Biochemist: The target is the C-deglycosylation enzyme beta subunit from Micrococcales, or possibly one domain of it: MTFQGYMVQADSATTDGSTLRYIVRLPWYRSLPLSAVVVLAVEIDGREISGDLIRLEVNGGSYRIEDLAERWDDIWFVQDEATVAITDSTAAALHHAEITTVIDLRSPYILIGPERPLVTNTRSRQVFEIAQKVPTS

The starting minibinder is: GYERYVQRFMIMHFDEFLEELMEEYGVSRKEIRRIFYRIKRELVKLLREKGLSRRELKREFHKLMRKVMRELR

Computed backbone of the complex, before any changes:
Amino acid sequence: MTFQGYMVQADSATTDGSTLRYIVRLPWYRSLPLSAVVVLAVEIDGREISGDLIRLEVNGGSYRIEDLAERWDDIWFVQDEATVAITDSTAAALHHAEITTVIDLRSPYILIGPERPLVTNTRSRQVFEIAQKVPTS
Amino acid sequence: GYERYVQRFMIMHFDEFLEELMEEYGVSRKEIRRIFYRIKRELVKLLREKGLSRRELKREFHKLMRKVMRELR
Repeated sequence: MTFQGYMVQADSATTDGSTLRYIVRLPWYRSLPLSAVVVLAVEIDGREISGDLIRLEVNGGSYRIEDLAERWDDIWFVQDEATVAITDSTAAALHHAEITTVIDLRSPYILIGPERPLVTNTRSRQVFEIAQKVPTS
Repeated sequence: GYERYVQRFMIMHFDEFLEELMEEYGVSRKEIRRIFYRIKRELVKLLREKGLSRRELKREFHKLMRKVMRELR
């Protein structure tokens, strides 16, 4: 099984009109600290989403990519679902989209040279029908 | 320090028990997290108190995992 087909959960995209959300899993064979996540990038229908509009919701918290570097003791376990949350107003209004997600992981224990850790790159392109959450009122 | 070292050790070994804990013992994902940190705390304590070789740390880790699994029954 390649991580490209595993990282993004099919049919998981929802929107409440303000935030587009979909489910991701750690694209590695071992659990890693959140500080291992060095890139989280999203492109929707060919448009790059600004990083300040992207959050990773995991372990009960919501983080921008730059917030993750200090979280060395906060583990993302393999098979645990996390959520990518996007507060882009155009994206939050979509009913369907092609979403490309990139997650790069810096290994805390594999070196490929002197002081040069392994950095993985996992890219997933997923076509979603986006479930619309309807407010009760 | 001791916490980062033990954490890296646990990352290498704890995952081999994840499937068993979830499927055989019915442990929720939230409880998986609690077990991880419980064992980490115990190993850090042992390492700080006694100093352990890597082989000894692995042995203590397996003892703690078996203890936790017995408690889940």

Structural biologist: The structures and binding effects here are model predictions, so experiments might show something different.

Biochemist: What happens when the binder takes E3Q, Q7L and Y37M together?

Structural biologist: The variant is computed to be strongly unfavorable, and the start remains the baseline. Originally, E3 grazes the target's W72, Q7 hydrogen-bonds to the W72 backbone and rests on I75, and Y37 hydrogen-bonds to the backbone of D73 and I75. The new side chains are poorly suited to those bonds, but the variant has no reliable placement, and no single replacement can be blamed.

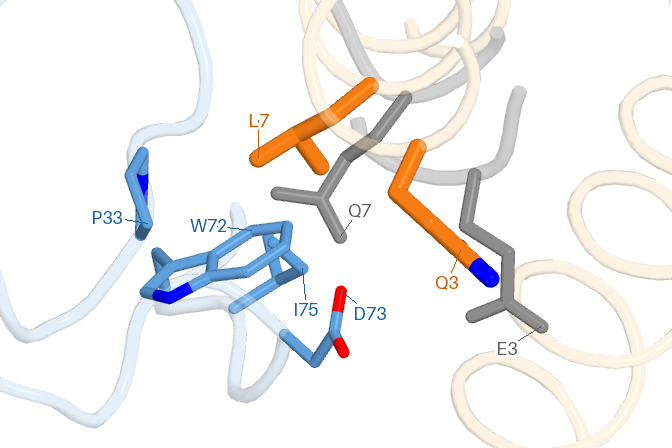
Q7L and E3Q are shown with the target's P33, W72, D73 and I75, with old side chains gray, new ones orange and target residues blue. These views use one predicted model apiece and draw its polar contacts as dashes; some don't hold up in repeat predictions, and the text doesn't count them.

Biochemist: How does F36W, in the binder's second helix, fare?

Structural biologist: It is far superior by the score and becomes the baseline. Both rings lie against the target's I75 and F77, so the larger indole probably covers this hydrophobic patch more fully. The binder's I32 also gains contact with F77, and its K40 forms a salt bridge with the target's D73, although its E3 now sits near that same negative charge.

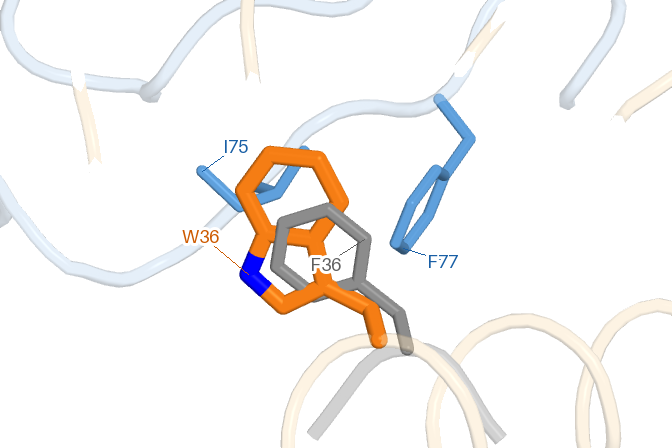
F36W is shown with the target's I75 and F77.

Biochemist: And M22R, in the first helix?

Structural biologist: That is computed to be favorable, and it is carried forward. Methionine only brushes the target's Q79, whereas arginine hydrogen-bonds to Q79 and the V78 backbone and forms a salt bridge with D80. A long, positive hydrogen-bond donor seems well matched to this polar, acidic stretch. Meanwhile, the binder's R29 gives up its contacts with V78 and Q79, and its M12 gains one with the target's R30.

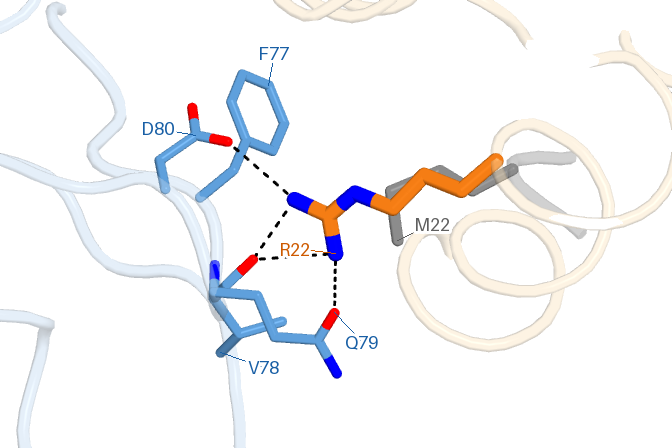
M22R appears beside the target's F77, V78, Q79 and D80.

Biochemist: What does I32V do in the second helix?

Structural biologist: The score is essentially unchanged, so the baseline keeps isoleucine. Valine still reaches the target's F77, suggesting that the extra carbon adds little.

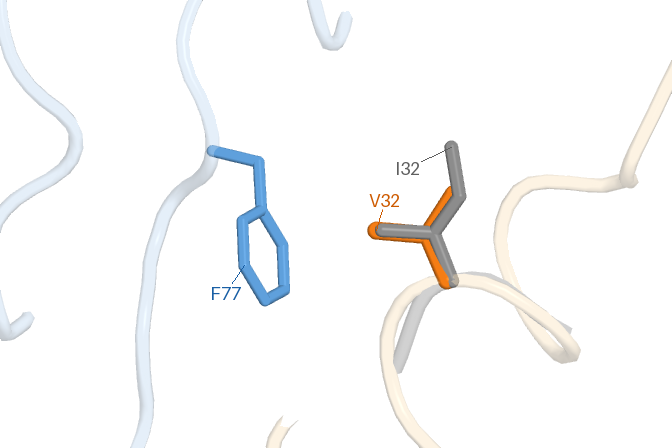
I32V is shown with the target's F77.

Biochemist: What about I11L, in the first helix?

Structural biologist: By the score it is superior, and it joins the baseline. Isoleucine sits against the target's R30 and Y109, while leucine keeps Y109 and trades R30 for P33. Branching farther from the backbone may fit this nonpolar surface better, and leucine generally suits helices too.

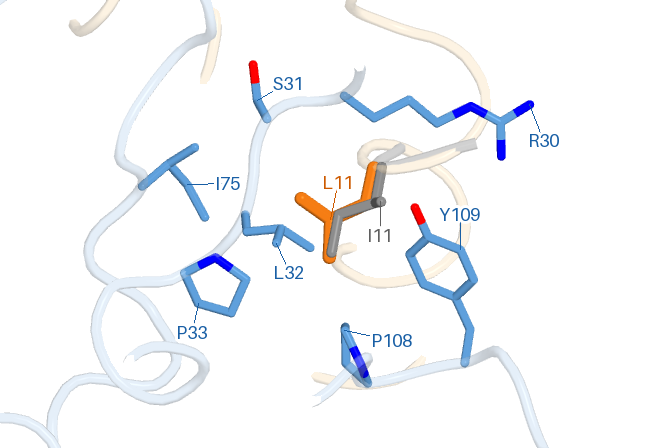
I11L is shown among the target's R30, S31, L32, P33, I75, P108 and Y109.

Biochemist: How does the binder respond to R29P, early in its second helix?

Structural biologist: The replacement is computed to be neutral and is not kept. Arginine leans on the target's D80, which proline hardly reaches. Elsewhere, the binder's Q7 gains packing on W72, while its M12 loses Y109 and its Y37 loses the bond to I75. With R22 already pairing with D80, this arginine may be dispensable.

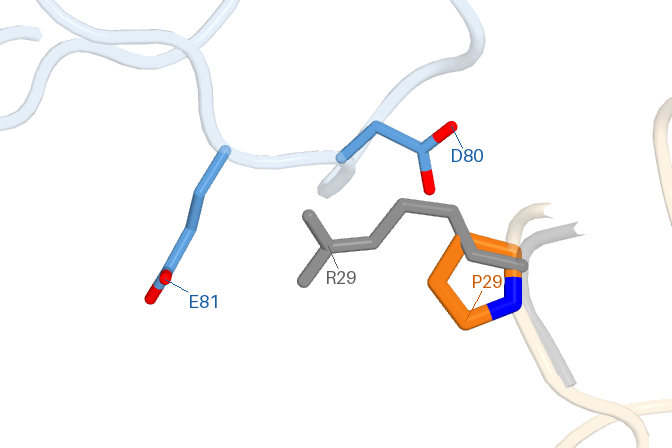
R29P appears with the target's D80 and E81.

Biochemist: What comes of F17Y in the first helix?

Structural biologist: It scores about level with the baseline, which stands. Neither ring has a lasting contact with the target, so the added hydroxyl has no evident partner there.

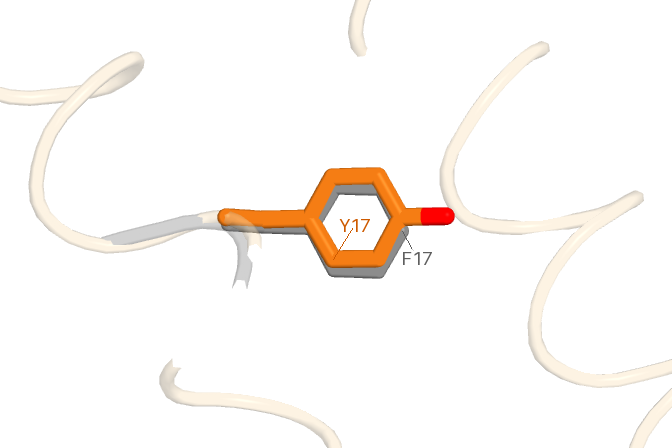
F17Y is shown with no target residue close enough to draw.

Biochemist: K67E reverses a charge in the third helix. What is the result?

Structural biologist: No appreciable change is computed, and lysine stays. Neither side chain engages the target, which probably explains the indifference to charge.

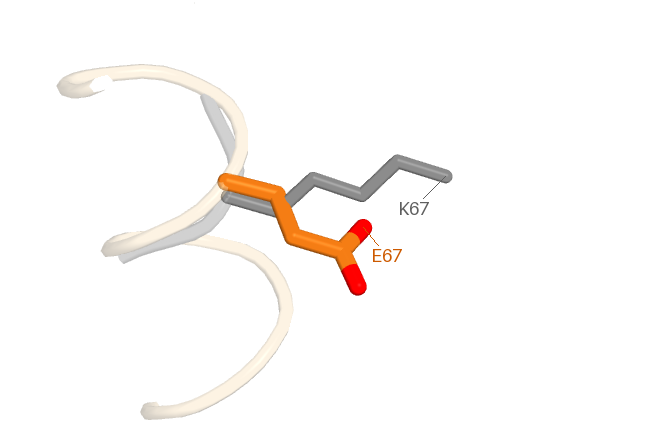
K67E is shown without target residues, as none is close enough.

Biochemist: And V27L, in the loop between the first two helices?

Structural biologist: It is neither superior nor inferior by the score, so valine remains. Even the longer leucine makes no consistent contact with the target.

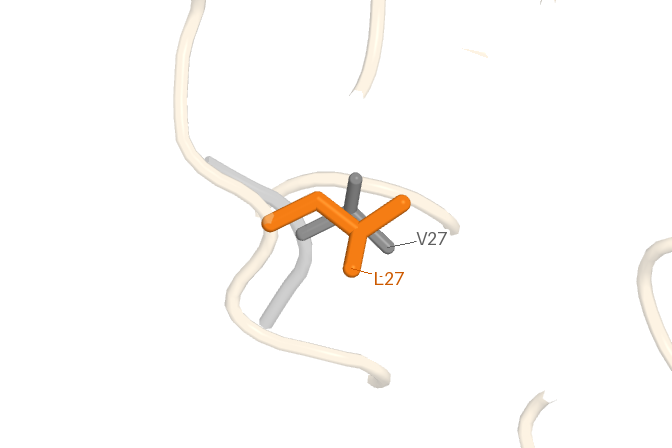
V27L is shown with no target residue within drawing distance.

Biochemist: How do M12E, R22M and Y37L perform together?

Structural biologist: They are far inferior by the score, and the baseline holds. M12 rests on the target's Y109, but glutamate only skims R30. Methionine at 22 loses the bonds to V78, Q79 and D80, and leucine at 37 loses those to the D73 and I75 backbone. The binder's L18 also leaves F77. Its R29 picks up a salt bridge to D80 and its Q7 packs on W72, evidently without making up the difference. Losing R22 probably contributes, given the earlier M22R result, but the other shares are unknown.

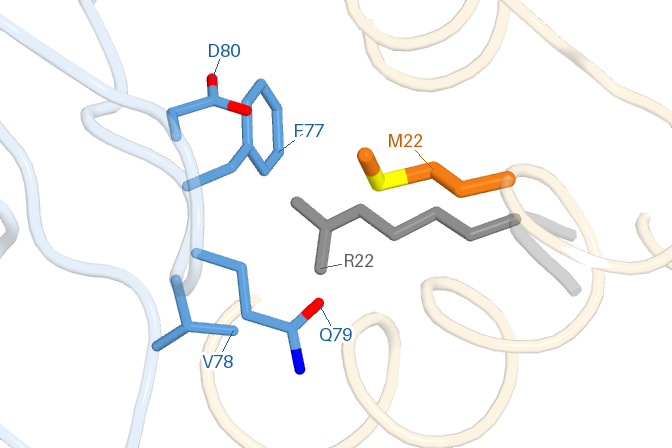
R22M is shown with the target's F77, V78, Q79 and D80.

Biochemist: What is the effect of Y2V, near the binder's N terminus?

Structural biologist: It is computed to make little difference and is left out. Neither tyrosine nor valine holds a contact with the target.

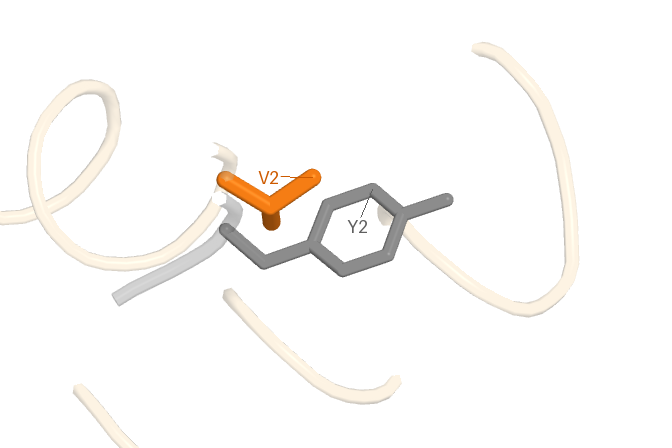
Y2V is shown with no target residue near enough to include.

Biochemist: What about combining Q7V, E19P and R29P?

Structural biologist: This variant is computed to be favorable, and all three replacements enter the baseline. Q7 bonds to the target's W72 backbone and touches I75, whereas valine packs against W72. Position 19 stays clear of the target either way, and proline at 29 again loosens the contact with D80.

Elsewhere, the binder's E3 settles against W72, its L11 against I75 and its K40 against D73, while its Y37 loses the bond to I75. Closer nonpolar packing could explain the gain. R29P alone is neutral, but neither Q7V nor E19P is tested separately, so the credit belongs to the set.

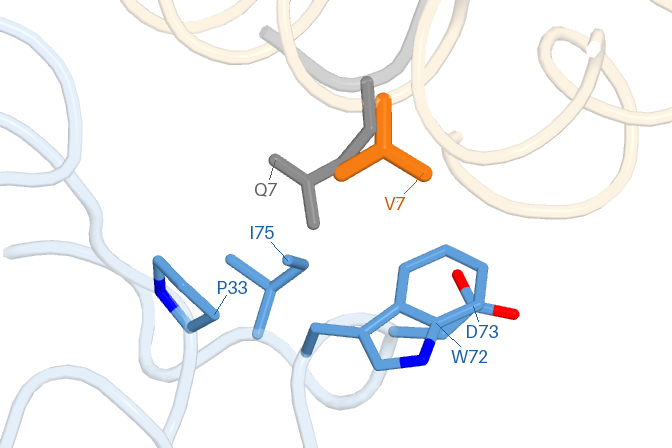
Q7V appears with the target's P33, W72, D73 and I75.

Biochemist: How does the variant with F14W, R33H and Y37F compare?

Structural biologist: It is inferior by the score and is not adopted. Tryptophan at 14 meets the target's F77, as phenylalanine does. Histidine at 33 keeps arginine's contacts with N59 and F77, but loses the salt bridge to D74 and the bond to the I75 backbone. Phenylalanine at 37 lacks the hydroxyl that bonds to the D73 backbone and scarcely touches that residue. The binder's D15 gains contact with R30. The lost polar contacts are a plausible cause, though the three effects cannot be separated.

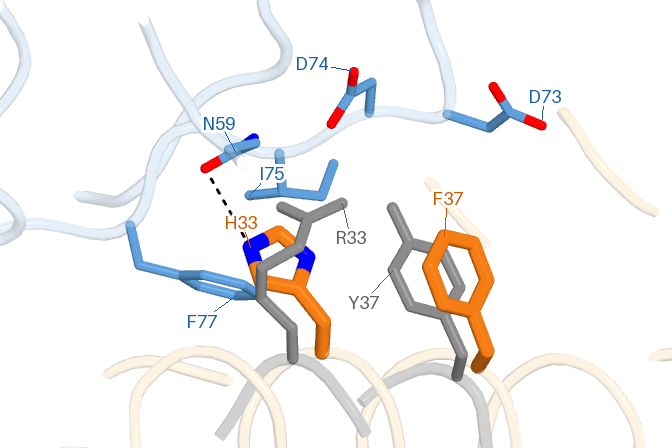
R33H and Y37F are shown with the target's N59, D73, D74, I75 and F77.

Biochemist: What does P29Y do on its own?

Structural biologist: The computed effect is unfavorable, so proline stays. Both residues only graze the target's D80. The binder's L11 loses I75, while its Y37 regains the bond to that backbone and its D15 meets R30. These mixed shifts do not clearly explain the decline.

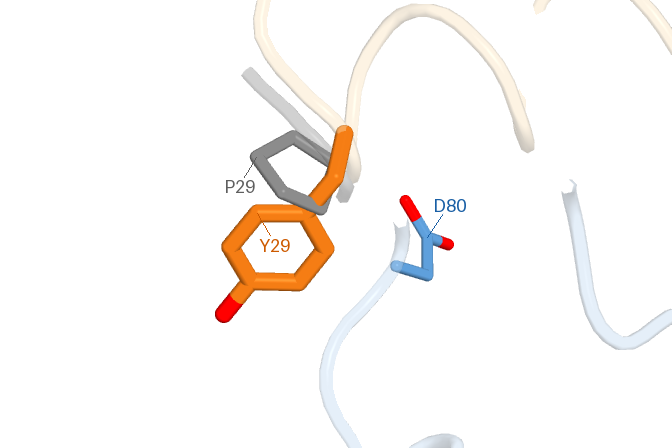
P29Y is shown beside the target's D80.

Biochemist: And E3G, L11K and W36R together?

Structural biologist: By the score they are far inferior, leaving the baseline as it is. In the baseline, E3 lies on the target's W72, L11 on L32, P33, I75 and Y109, and W36 on I75 and F77. The variant docks differently, and none of the new residues keeps a stable contact. Putting charges at two hydrophobic anchors probably disrupts the fit, though glycine may also weaken the helix.

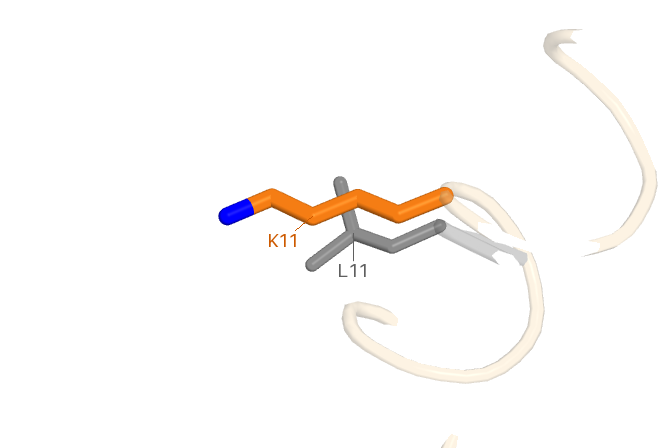
L11K is shown with the old binder laid onto the new pose and no target residue close enough to draw.

Biochemist: What follows from R4M, F14I and R22M?

Structural biologist: The combination is computed to be highly unfavorable and is set aside. Methionine at 4 still lies against the target's W72, as arginine does, but the binder's E3 loses that contact. Isoleucine at 14 no longer reaches F77. Methionine at 22 merely rests on Q79, without the hydrogen bonds or the D80 salt bridge. The losses at 14 and 22 could both contribute.

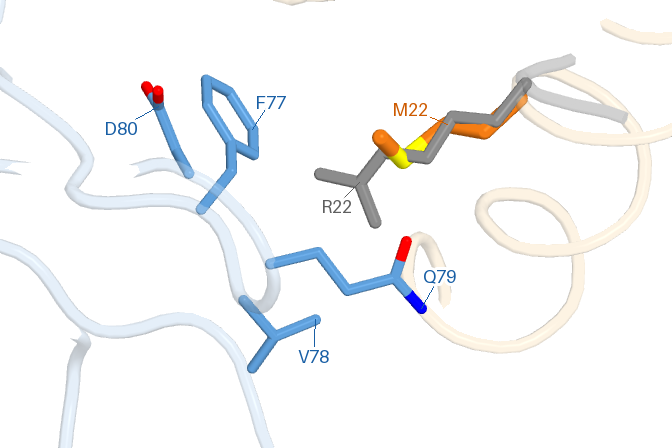
R22M appears with the target's F77, V78, Q79 and D80.

Biochemist: Which design is best overall?

Structural biologist: The one carrying Q7V, I11L, E19P, M22R, R29P and F36W. It is far superior to the start by the score, and its interface is predicted with confidence. Its sequence is: GYERYVVRFMLMHFDEFLPELREEYGVSPKEIRRIWYRIKRELVKLLREKGLSRRELKREFHKLMRKVMRELR

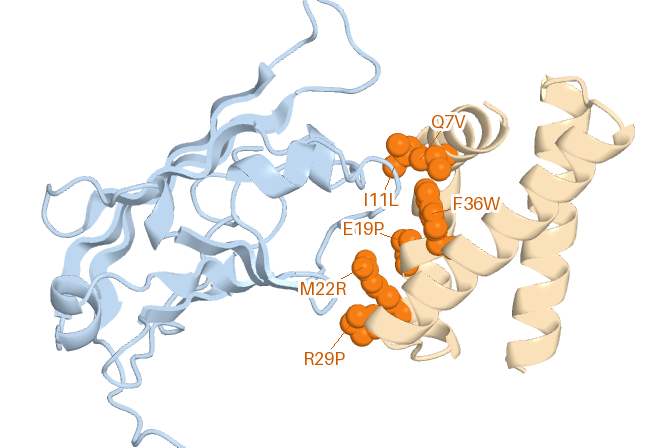
The whole final complex is shown with the target pale blue, the binder pale orange and side chains that differ from the start as orange spheres.

Biochemist: What does this target want from a binder?

Structural biologist: The predictions favor two helices presenting hydrophobic side chains to the target's loops. Around the target's I75 and F77, they favor tryptophan at binder position 36, supported by an aromatic at 14 and aliphatic residues at 18 and 32. Leucine at 11 fits against the target's L32, P33, I75 and Y109, while binder residues 3, 4 and 7 cover W72.

Around that core, they favor positive side chains facing the target's aspartates: R22 with D80, R33 with D74 and K40 with D73. The binder's Y37, D15 and M12 add hydrogen bonds to the target's backbone at D73, S31 and R30, respectively. Single replacements support W36, R22 and L11, while the other preferences rest mostly on contacts or combined changes.

The predictions argue against tyrosine at 29 and, less directly, against charges at 11 and 36 or removing the polar groups at 22, 33 and 37. The replacements tried away from the interface, at 2, 17, 27 and 67, offer no predicted gain in binding.